Substitutions in a minibinder against NADH-quinone oxidoreductase

The target was NADH-quinone oxidoreductase from the FCB group, possibly a single domain of it.

Target sequence: MIDGIKEQKDPNFYIDDIKERFGEKILDTAHPRQSRIYILVDKKDAPEIVKYIFYEYAGRHSISSGVDTPDGVEILYHMALDNQRDIFINVKTLVPREDFRIESIGKDIPAFEWIEREIHELFGVEFVGHPDIRHLLLADDWPEGKYPMRKDFRKDF

Starting binder sequence: MNFKEIFPNVVEQKEIFVNGKLYYKLFYYDPDGILRVIILSFGDDGYPRRHHHADDDDDEFILLQ

Co-folded model of the target and the binder:
Amino acid sequence: MIDGIKEQKDPNFYIDDIKERFGEKILDTAHPRQSRIYILVDKKDAPEIVKYIFYEYAGRHSISSGVDTPDGVEILYHMALDNQRDIFINVKTLVPREDFRIESIGKDIPAFEWIEREIHELFGVEFVGHPDIRHLLLADDWPEGKYPMRKDFRKDF
Amino acid sequence: MNFKEIFPNVVEQKEIFVNGKLYYKLFYYDPDGILRVIILSFGDDGYPRRHHHADDDDDEFILLQ
């Protein structure tokens, strides 16, 4: 049963539009599957591009992911285009260890608020301008600077 | 590992094997009382990951295959 599904756009339509709009800010793109688009950007550009997807494509923030790496924390913003038959546009960025912060999207769009609190609490990334950085998961007396999803984490307290 | 010792707001922890890889599902209530799920794993290199959880989704980031 087809319940009014519009013709799904080619993933390259979105990739081409984003590359035209943002130019050199787009460091790499991939669509390993028809319904999955990945866009690599620098952390200074990621919030603007995620907001573009949110507002211009009516994208829904499904969730964000975090990955600890030797160079910092990779953040992946998973944006669902529900009116395009389950297309996800995934914006990936690295928050480098030496400048361990990124502009909060949650300060402007409430749908990002909790995941930014989770990622901050788990990995230690600072979300600049975030309205409510209270602990979500960690105990109130949790020691500062101890982030349980860092590879070097040891509970010695 | 018992993540409740680290995350006192976690109300339930489950360990799940997918294609031979261990994942931890942690359940907690957010401030609005909504039950949330965190999926954690440790990659082959030992680096921790907080995963995207999507129904019937095999995103490259989540698959860990």

All structures and outcomes described here were computed predictions, not experimental measurements.

1. The first mutant, R50Y, was compared with the starting design, the initial baseline (the best design so far). Binder Arg50, on the fourth strand, had formed a salt bridge with target Glu118 and packed against Ile63, Ile115 and Phe123. Binding, given R50Y, was predicted to rise. The pose shifted, and tyrosine hydrogen-bonded to Glu118 while lying against target Ser65, Ile119, Leu122 and Phe123. A ring with a polar tip probably suited this largely nonpolar site. The mutant became the baseline.

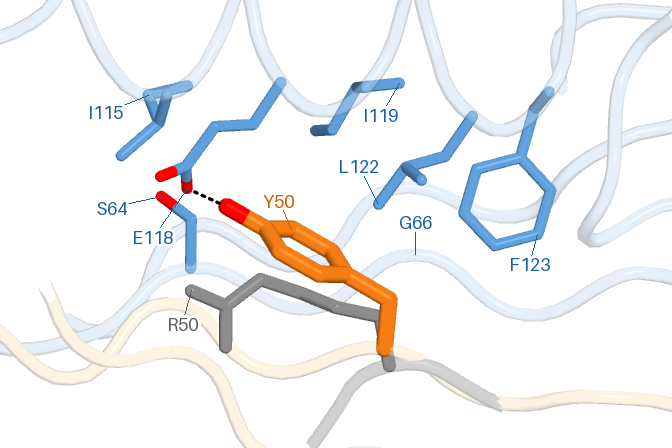
R50Y, with the old side chain in gray, the new one in orange and target residues, including Glu118, Ile119, Leu122 and Phe123, in blue. Only one of the repeated predictions is pictured each time, with dashes for its possible hydrogen bonds; only those that persist from model to model count as bonds in the text.

2. F61Y altered a residue in the binder's helix that had only grazed target Ile63. Predicted binding stayed about level. Tyrosine rested on target Arg36, Ile63 and Phe88, but binder Leu64 lost contact with target His78 and Phe88, perhaps offsetting the gain. The baseline was retained.

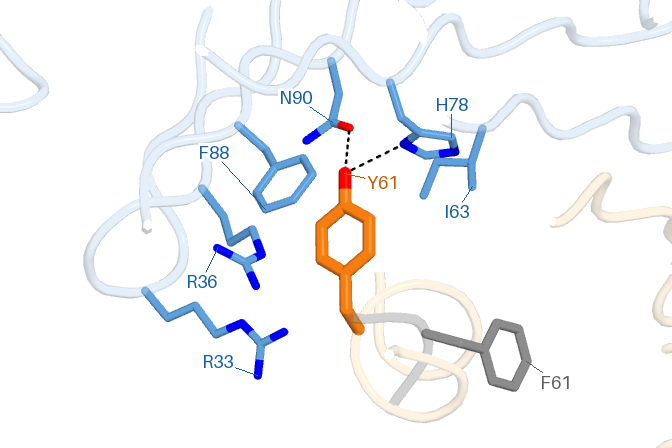
F61Y near target Arg36, Ile63 and Phe88, with the old binder laid onto the new pose.

3. P48G+H52S changed two positions in the fourth strand. Binder Pro48 had lain against target Met149, Arg150 and Lys151 and paired with the Asp68 backbone; binder His52 had paired with target Ser64, touched Ile115 and hydrogen-bonded to Glu118. The variant gained greatly in predicted affinity. Both backbone pairings survived, while glycine added a backbone bond to Met149 and serine another bond to the Ser64 backbone. Glycine offers an amide hydrogen that proline lacks, and small residues may have let the strand settle closer, although neither substitution could be credited alone. Both entered the baseline.

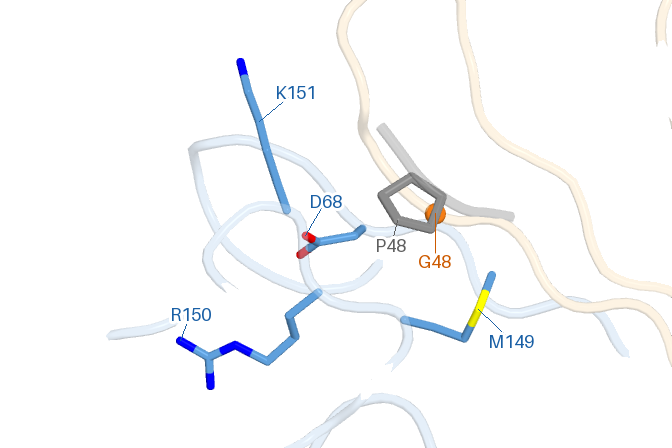
P48G beside target Asp68, Met149, Arg150 and Lys151.

4. In L40E+D45Y, binder Leu40 had packed against target Met149, and the backbone of loop residue Asp45 had bonded to target Lys151. Binding was predicted to drop sharply. No reliable pose emerged, so new contacts could not be read. A charge beside methionine was a plausible cause, but so was a disturbed loop.

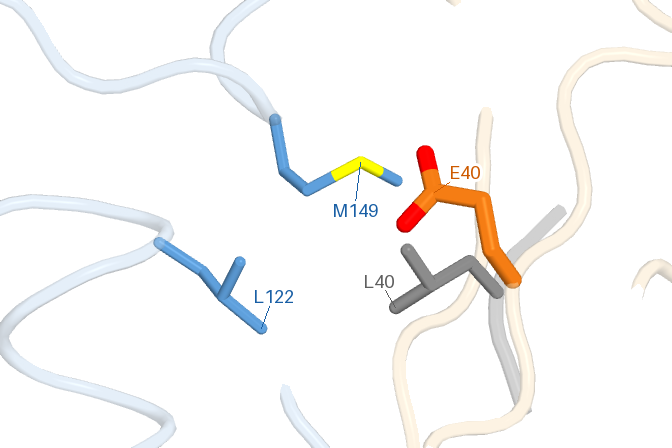
L40E near target Leu122 and Met149, with the variant laid onto the earlier design's pose.

5. F7Y+R36Q replaced binder Phe7, a loop residue nestled among target Leu122, Leu137, Leu138 and Pro148, and binder Arg36, which reached from the third strand to target Trp114. Modelled binding went down steeply. Tyrosine kept the same neighbours, whereas glutamine hardly reached Trp114. A hydroxyl in a nonpolar pocket and weaker cover of the tryptophan could both have contributed.

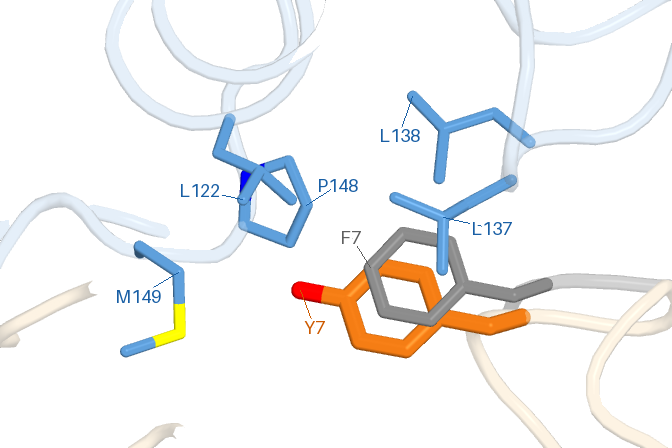
F7Y among target Leu122, Leu137, Leu138 and Pro148.

6. In R49Y+S52L, binder Arg49 had rested on target Val67, and binder Ser52 had bonded to the target's Ser64 backbone. The variant lost much of its predicted affinity. The pose moved, placing tyrosine on target Phe123 and leucine on Ile63, and the backbone bonds to target Ser64, Gly66 and Met149 disappeared. The new packing apparently could not compensate for the disrupted strand pairing.

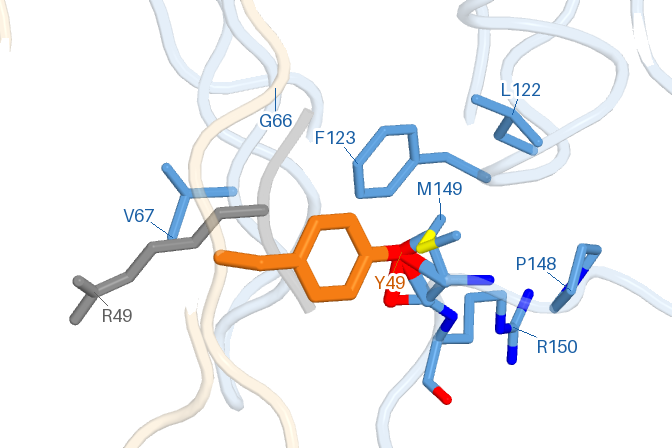
R49Y near target Gly66, Val67 and Phe123.

7. D30T+L64N changed binder Asp30, which touched target Trp114 from the second strand, and helix residue Leu64, which touched target Phe88 and made a backbone bond to Arg33. Binding was predicted to rise. Threonine contacted both Trp114 and target Leu136, while asparagine only brushed target Arg36. The binder's own Arg36 gained a salt bridge with target Glu118, and binder Tyr28 packed against that glutamate. Removing the negative charge at position 30 may have favored this arrangement, but the substitutions were not separated. The pair was carried into the baseline.

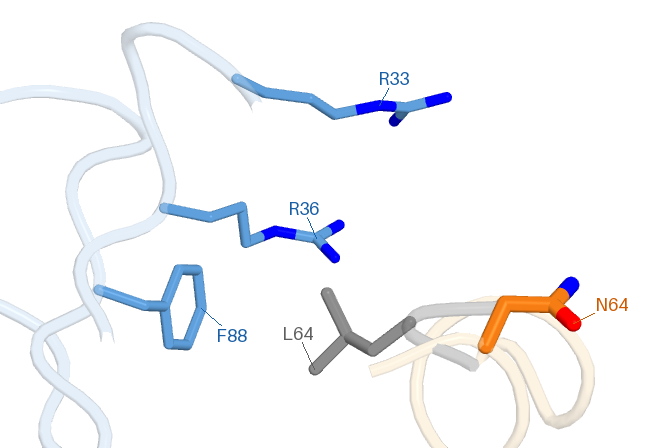
L64N near target Arg33, Arg36 and Phe88.

8. T30V exchanged a hydroxyl for a methyl group where binder Thr30 met target Trp114 and Leu136. Computed binding went down heavily, and no dependable pose was found. Because the two residues are similar in shape, the hydroxyl may have mattered, although it had shown no hydrogen bond to the target.

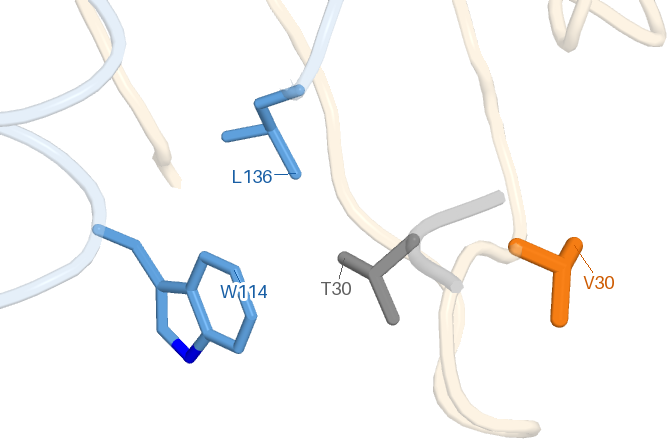
T30V near target Trp114 and Leu136, with the variant laid onto the earlier design's pose.

9. G48P+Y50F restored proline where binder Gly48 had paired with target Asp68 and Met149, and removed the hydroxyl of binder Tyr50, which had hydrogen-bonded to target Glu118. The variant was predicted to lose a great deal of affinity. Phenylalanine kept most of the packing but not that bond, and proline gave up the backbone bond to Met149. Either loss could have been responsible.

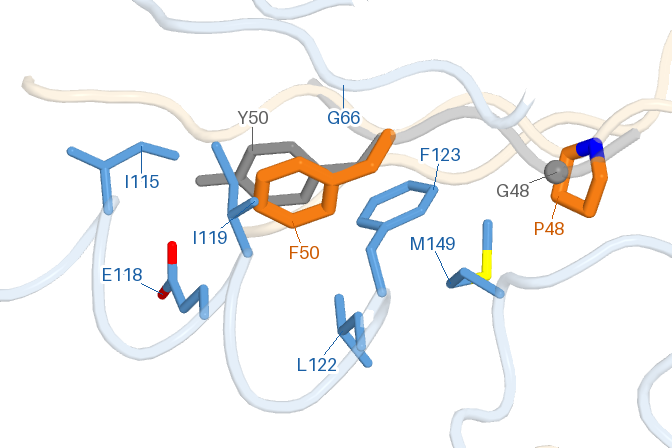
Y50F and G48P with target Gly66, Glu118, Leu122, Phe123 and Met149.

10. F7Y was next made alone, in the pocket where binder Phe7 met target Leu122, Leu137, Leu138 and Pro148. Predicted binding dropped. The contacts were unchanged and did not explain the result, though burying a hydroxyl without a partner would be expected to carry a cost.

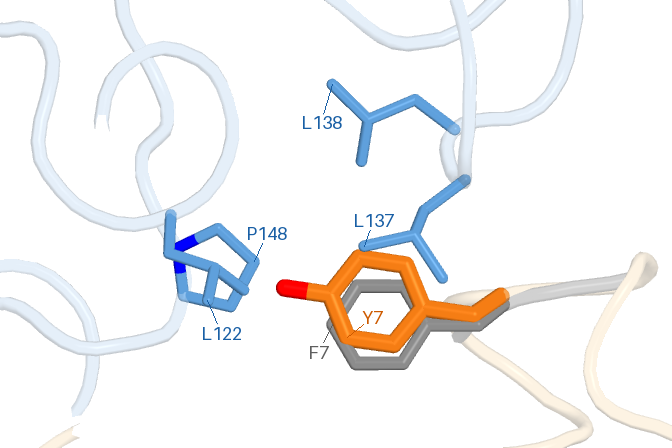
F7Y with target Leu122, Leu137, Leu138 and Pro148.

11. In R36Q+Q65D, binder Arg36 had lain on target Trp114 and formed a salt bridge with Glu118, and the backbone of the binder's terminal Gln65 had bonded to target Tyr38. Modelled binding went down. Aspartate formed a salt bridge with target Arg33 and a hydrogen bond with Tyr38, while glutamine kept Trp114 but lost Glu118. The new charge pair at the chain end seemingly did not replace the central one.

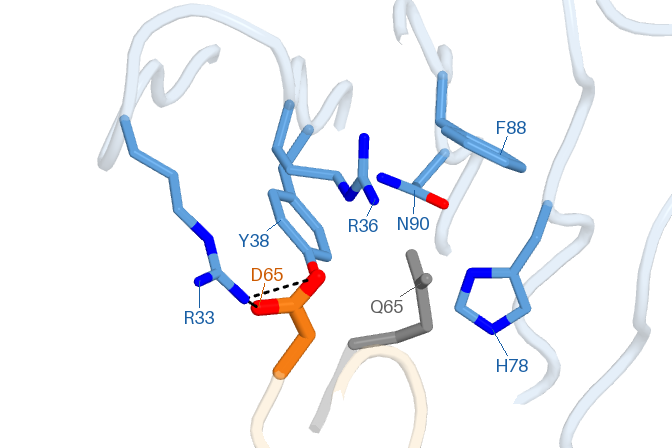
Q65D near target Arg33 and Tyr38.

12. R36N+S41L altered binder Arg36, the partner of target Trp114 and Glu118, together with binder Ser41, which skimmed target Met149. The variant lost predicted affinity. Leucine remained just as peripheral, and asparagine scarcely reached either partner. The shorter, neutral residue at position 36 was the likelier cause.

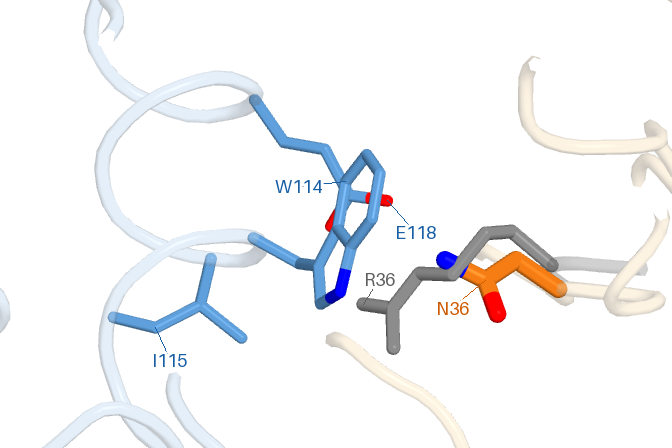
R36N near target Trp114, Ile115 and Glu118.

13. R36V alone replaced the binder arginine that spanned target Trp114 and Glu118. Binding was predicted to drop markedly. Valine made only faint contact with both, and binder Tyr28 and Thr30 came away from target Leu136. Arginine's length and charge thus appeared to support the neighbouring contacts as well as its own.

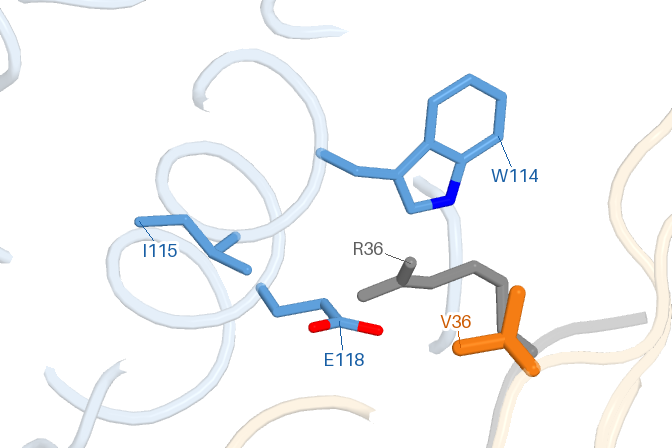
R36V beside target Trp114, Ile115 and Glu118.

14. Y50R reverted the binder tyrosine that had bonded to target Glu118 and packed against Ser65, Ile119, Leu122 and Phe123. Computed binding went down sharply. Arginine formed a salt bridge with Glu118 but left Ser65 and Ile119, and the pose shifted. Binder Arg36 lost its own bridge, and binder Ser52 its backbone pairing with target Ser64. The two arginines may have competed for one glutamate, with the flexible chain also filling the site less well than a ring.

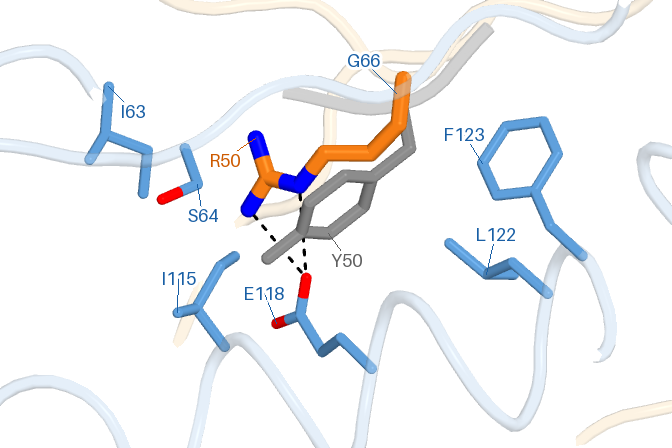
Y50R with target Ile63, Glu118, Leu122 and Phe123.

15. R36K+Y50L changed two binder residues bonded to target Glu118: Arg36, which also lay on Trp114, and Tyr50, which also covered Ile119, Leu122 and Phe123. The variant was predicted to lose affinity. Most of the packing persisted, but neither new residue bonded to Glu118, although binder Ser52 now did. Positive charge and nonpolar bulk were apparently not enough without the original polar geometry.

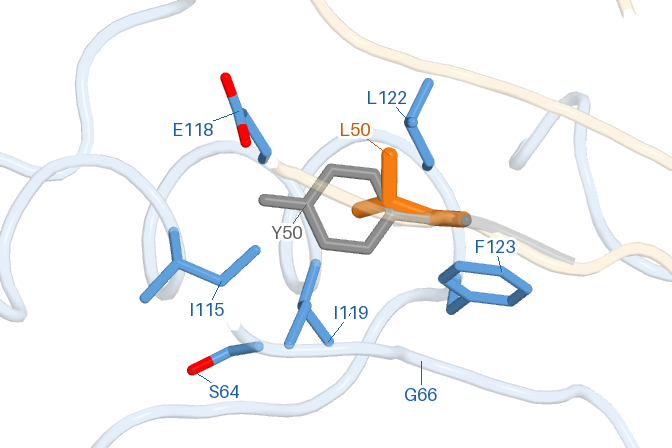
Y50L with target Glu118, Ile119, Leu122 and Phe123.

16. In F7K+N64D, binder Phe7 had occupied the target's pocket of Leu122, Leu137, Leu138 and Pro148, and binder Asn64 had brushed target Arg36. Predicted binding dropped steeply. Lysine sat in the same pocket, and aspartate gained a salt bridge with target Arg33. Placing a charge among leucines probably outweighed that gain, though the two effects were not isolated.

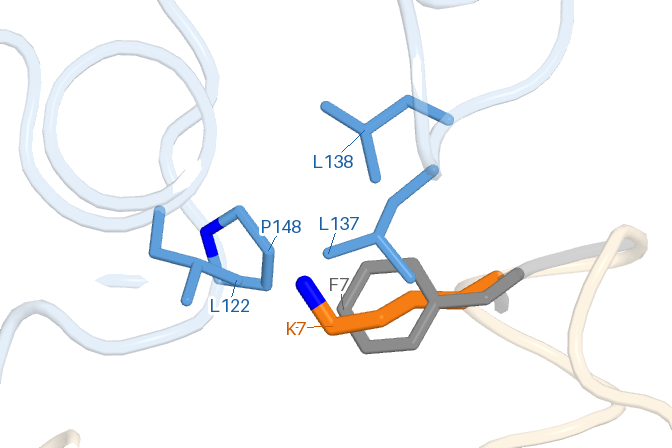
F7K among target Leu122, Leu137, Leu138 and Pro148.

17. Y50V+Q65N shortened binder Tyr50, which had reached target Glu118 and its nonpolar neighbours, and binder Gln65, whose backbone had bonded to target Tyr38. Modelled binding went down. Valine touched target Leu122, Phe123 and Met149 but no longer Glu118 or Ile119, and asparagine lost the Tyr38 bond. An underfilled site at position 50 was a likely contributor.

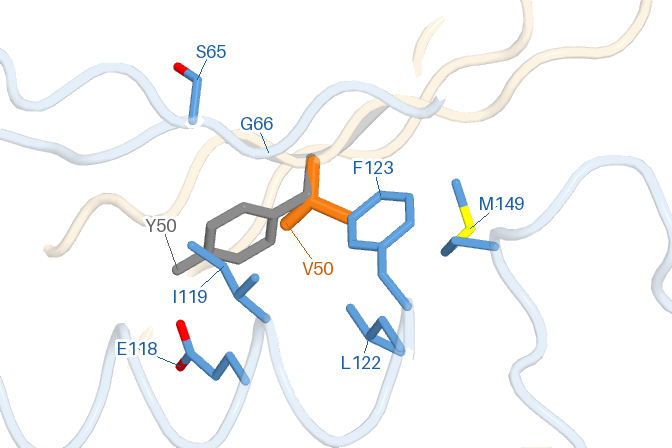
Y50V near target Glu118, Leu122, Phe123 and Met149.

18. In L40F+S52D, binder Leu40 had rested on target Met149, and binder Ser52 had bonded to the target's Ser64 backbone. The variant lost considerable predicted affinity. Phenylalanine still met Met149; aspartate kept the backbone pairing but lost serine's additional bond and pressed against target Ile63 and Ile115. A carboxylate beside these isoleucines and near Glu118 was plausibly unfavorable, although crowding at position 40 could not be excluded.

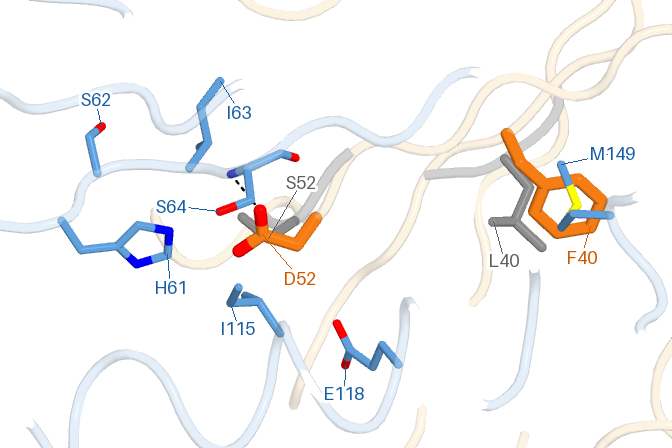
S52D and L40F with target Ile63, Ser64, Ile115, Glu118 and Met149.

19. Y28I+Q65E replaced binder Tyr28, which had hydrogen-bonded to target Glu118 and packed against Leu136 and Leu137, and binder Gln65, the partner of target Tyr38. Binding was predicted to drop greatly. Isoleucine retained only Leu137, glutamate found no stable partner, and binder Asn9 lost its bond to the target's Leu136 backbone. Removing the tyrosine probably loosened this whole region, though the terminal change may have contributed.

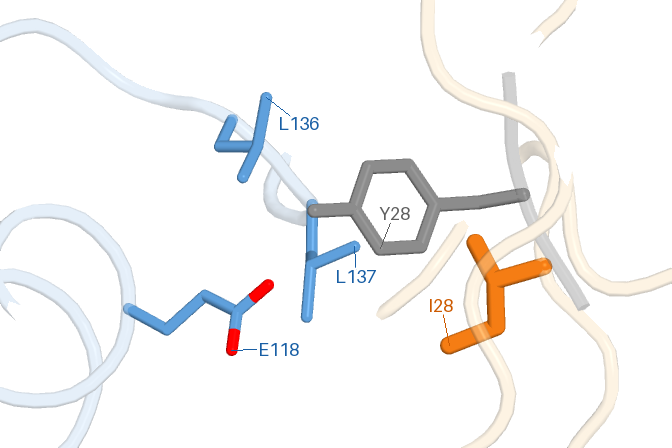
Y28I with target Glu118, Leu136 and Leu137.

The best design overall was mutant 7, carrying D30T+P48G+R50Y+H52S+L64N. It was predicted to bind far better than the starting design, and its interface was modelled with confidence.

Final binder sequence: MNFKEIFPNVVEQKEIFVNGKLYYKLFYYTPDGILRVIILSFGDDGYGRYHSHADDDDDEFILNQ

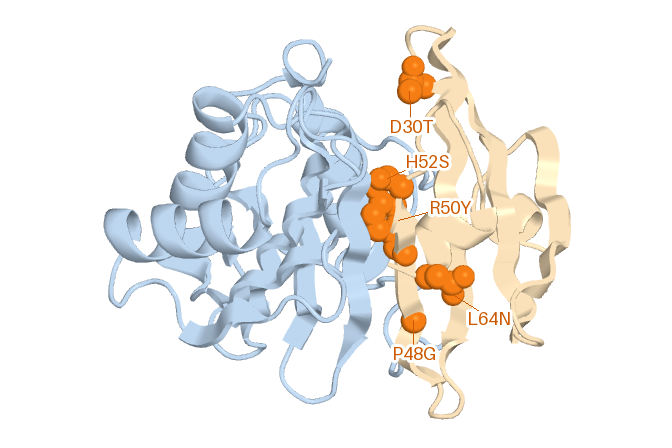
The final complex, with the target in pale blue, the binder in pale orange and the side chains that differ from the start as orange spheres.

The predictions favored a binder that surrounded target Glu118 with long side chains able both to pack and to make polar bonds: Tyr50 over target Ile119, Leu122 and Phe123, Arg36 across target Trp114, and Tyr28 against target Leu136 and Leu137. They also favored backbone pairing of the fourth strand with target Ser64, Gly66 and Asp68, with small residues at binder positions 48 and 52, although those two were never varied alone. Binder Phe7 suited the target's leucine-rich pocket, Thr30 the surface of Trp114 and Leu136, and Leu40 the side of Met149.

The changes to avoid were polar or charged groups at binder position 7, valine at 30, shorter residues at 36 and arginine at 50. On the weaker evidence of paired substitutions, so were isoleucine at 28, glutamate or phenylalanine at 40, proline at 48, nonpolar replacements at 50, and bulk or negative charge at 52. New salt bridges from the binder's C-terminal end did not rescue predicted binding when the central positions were compromised.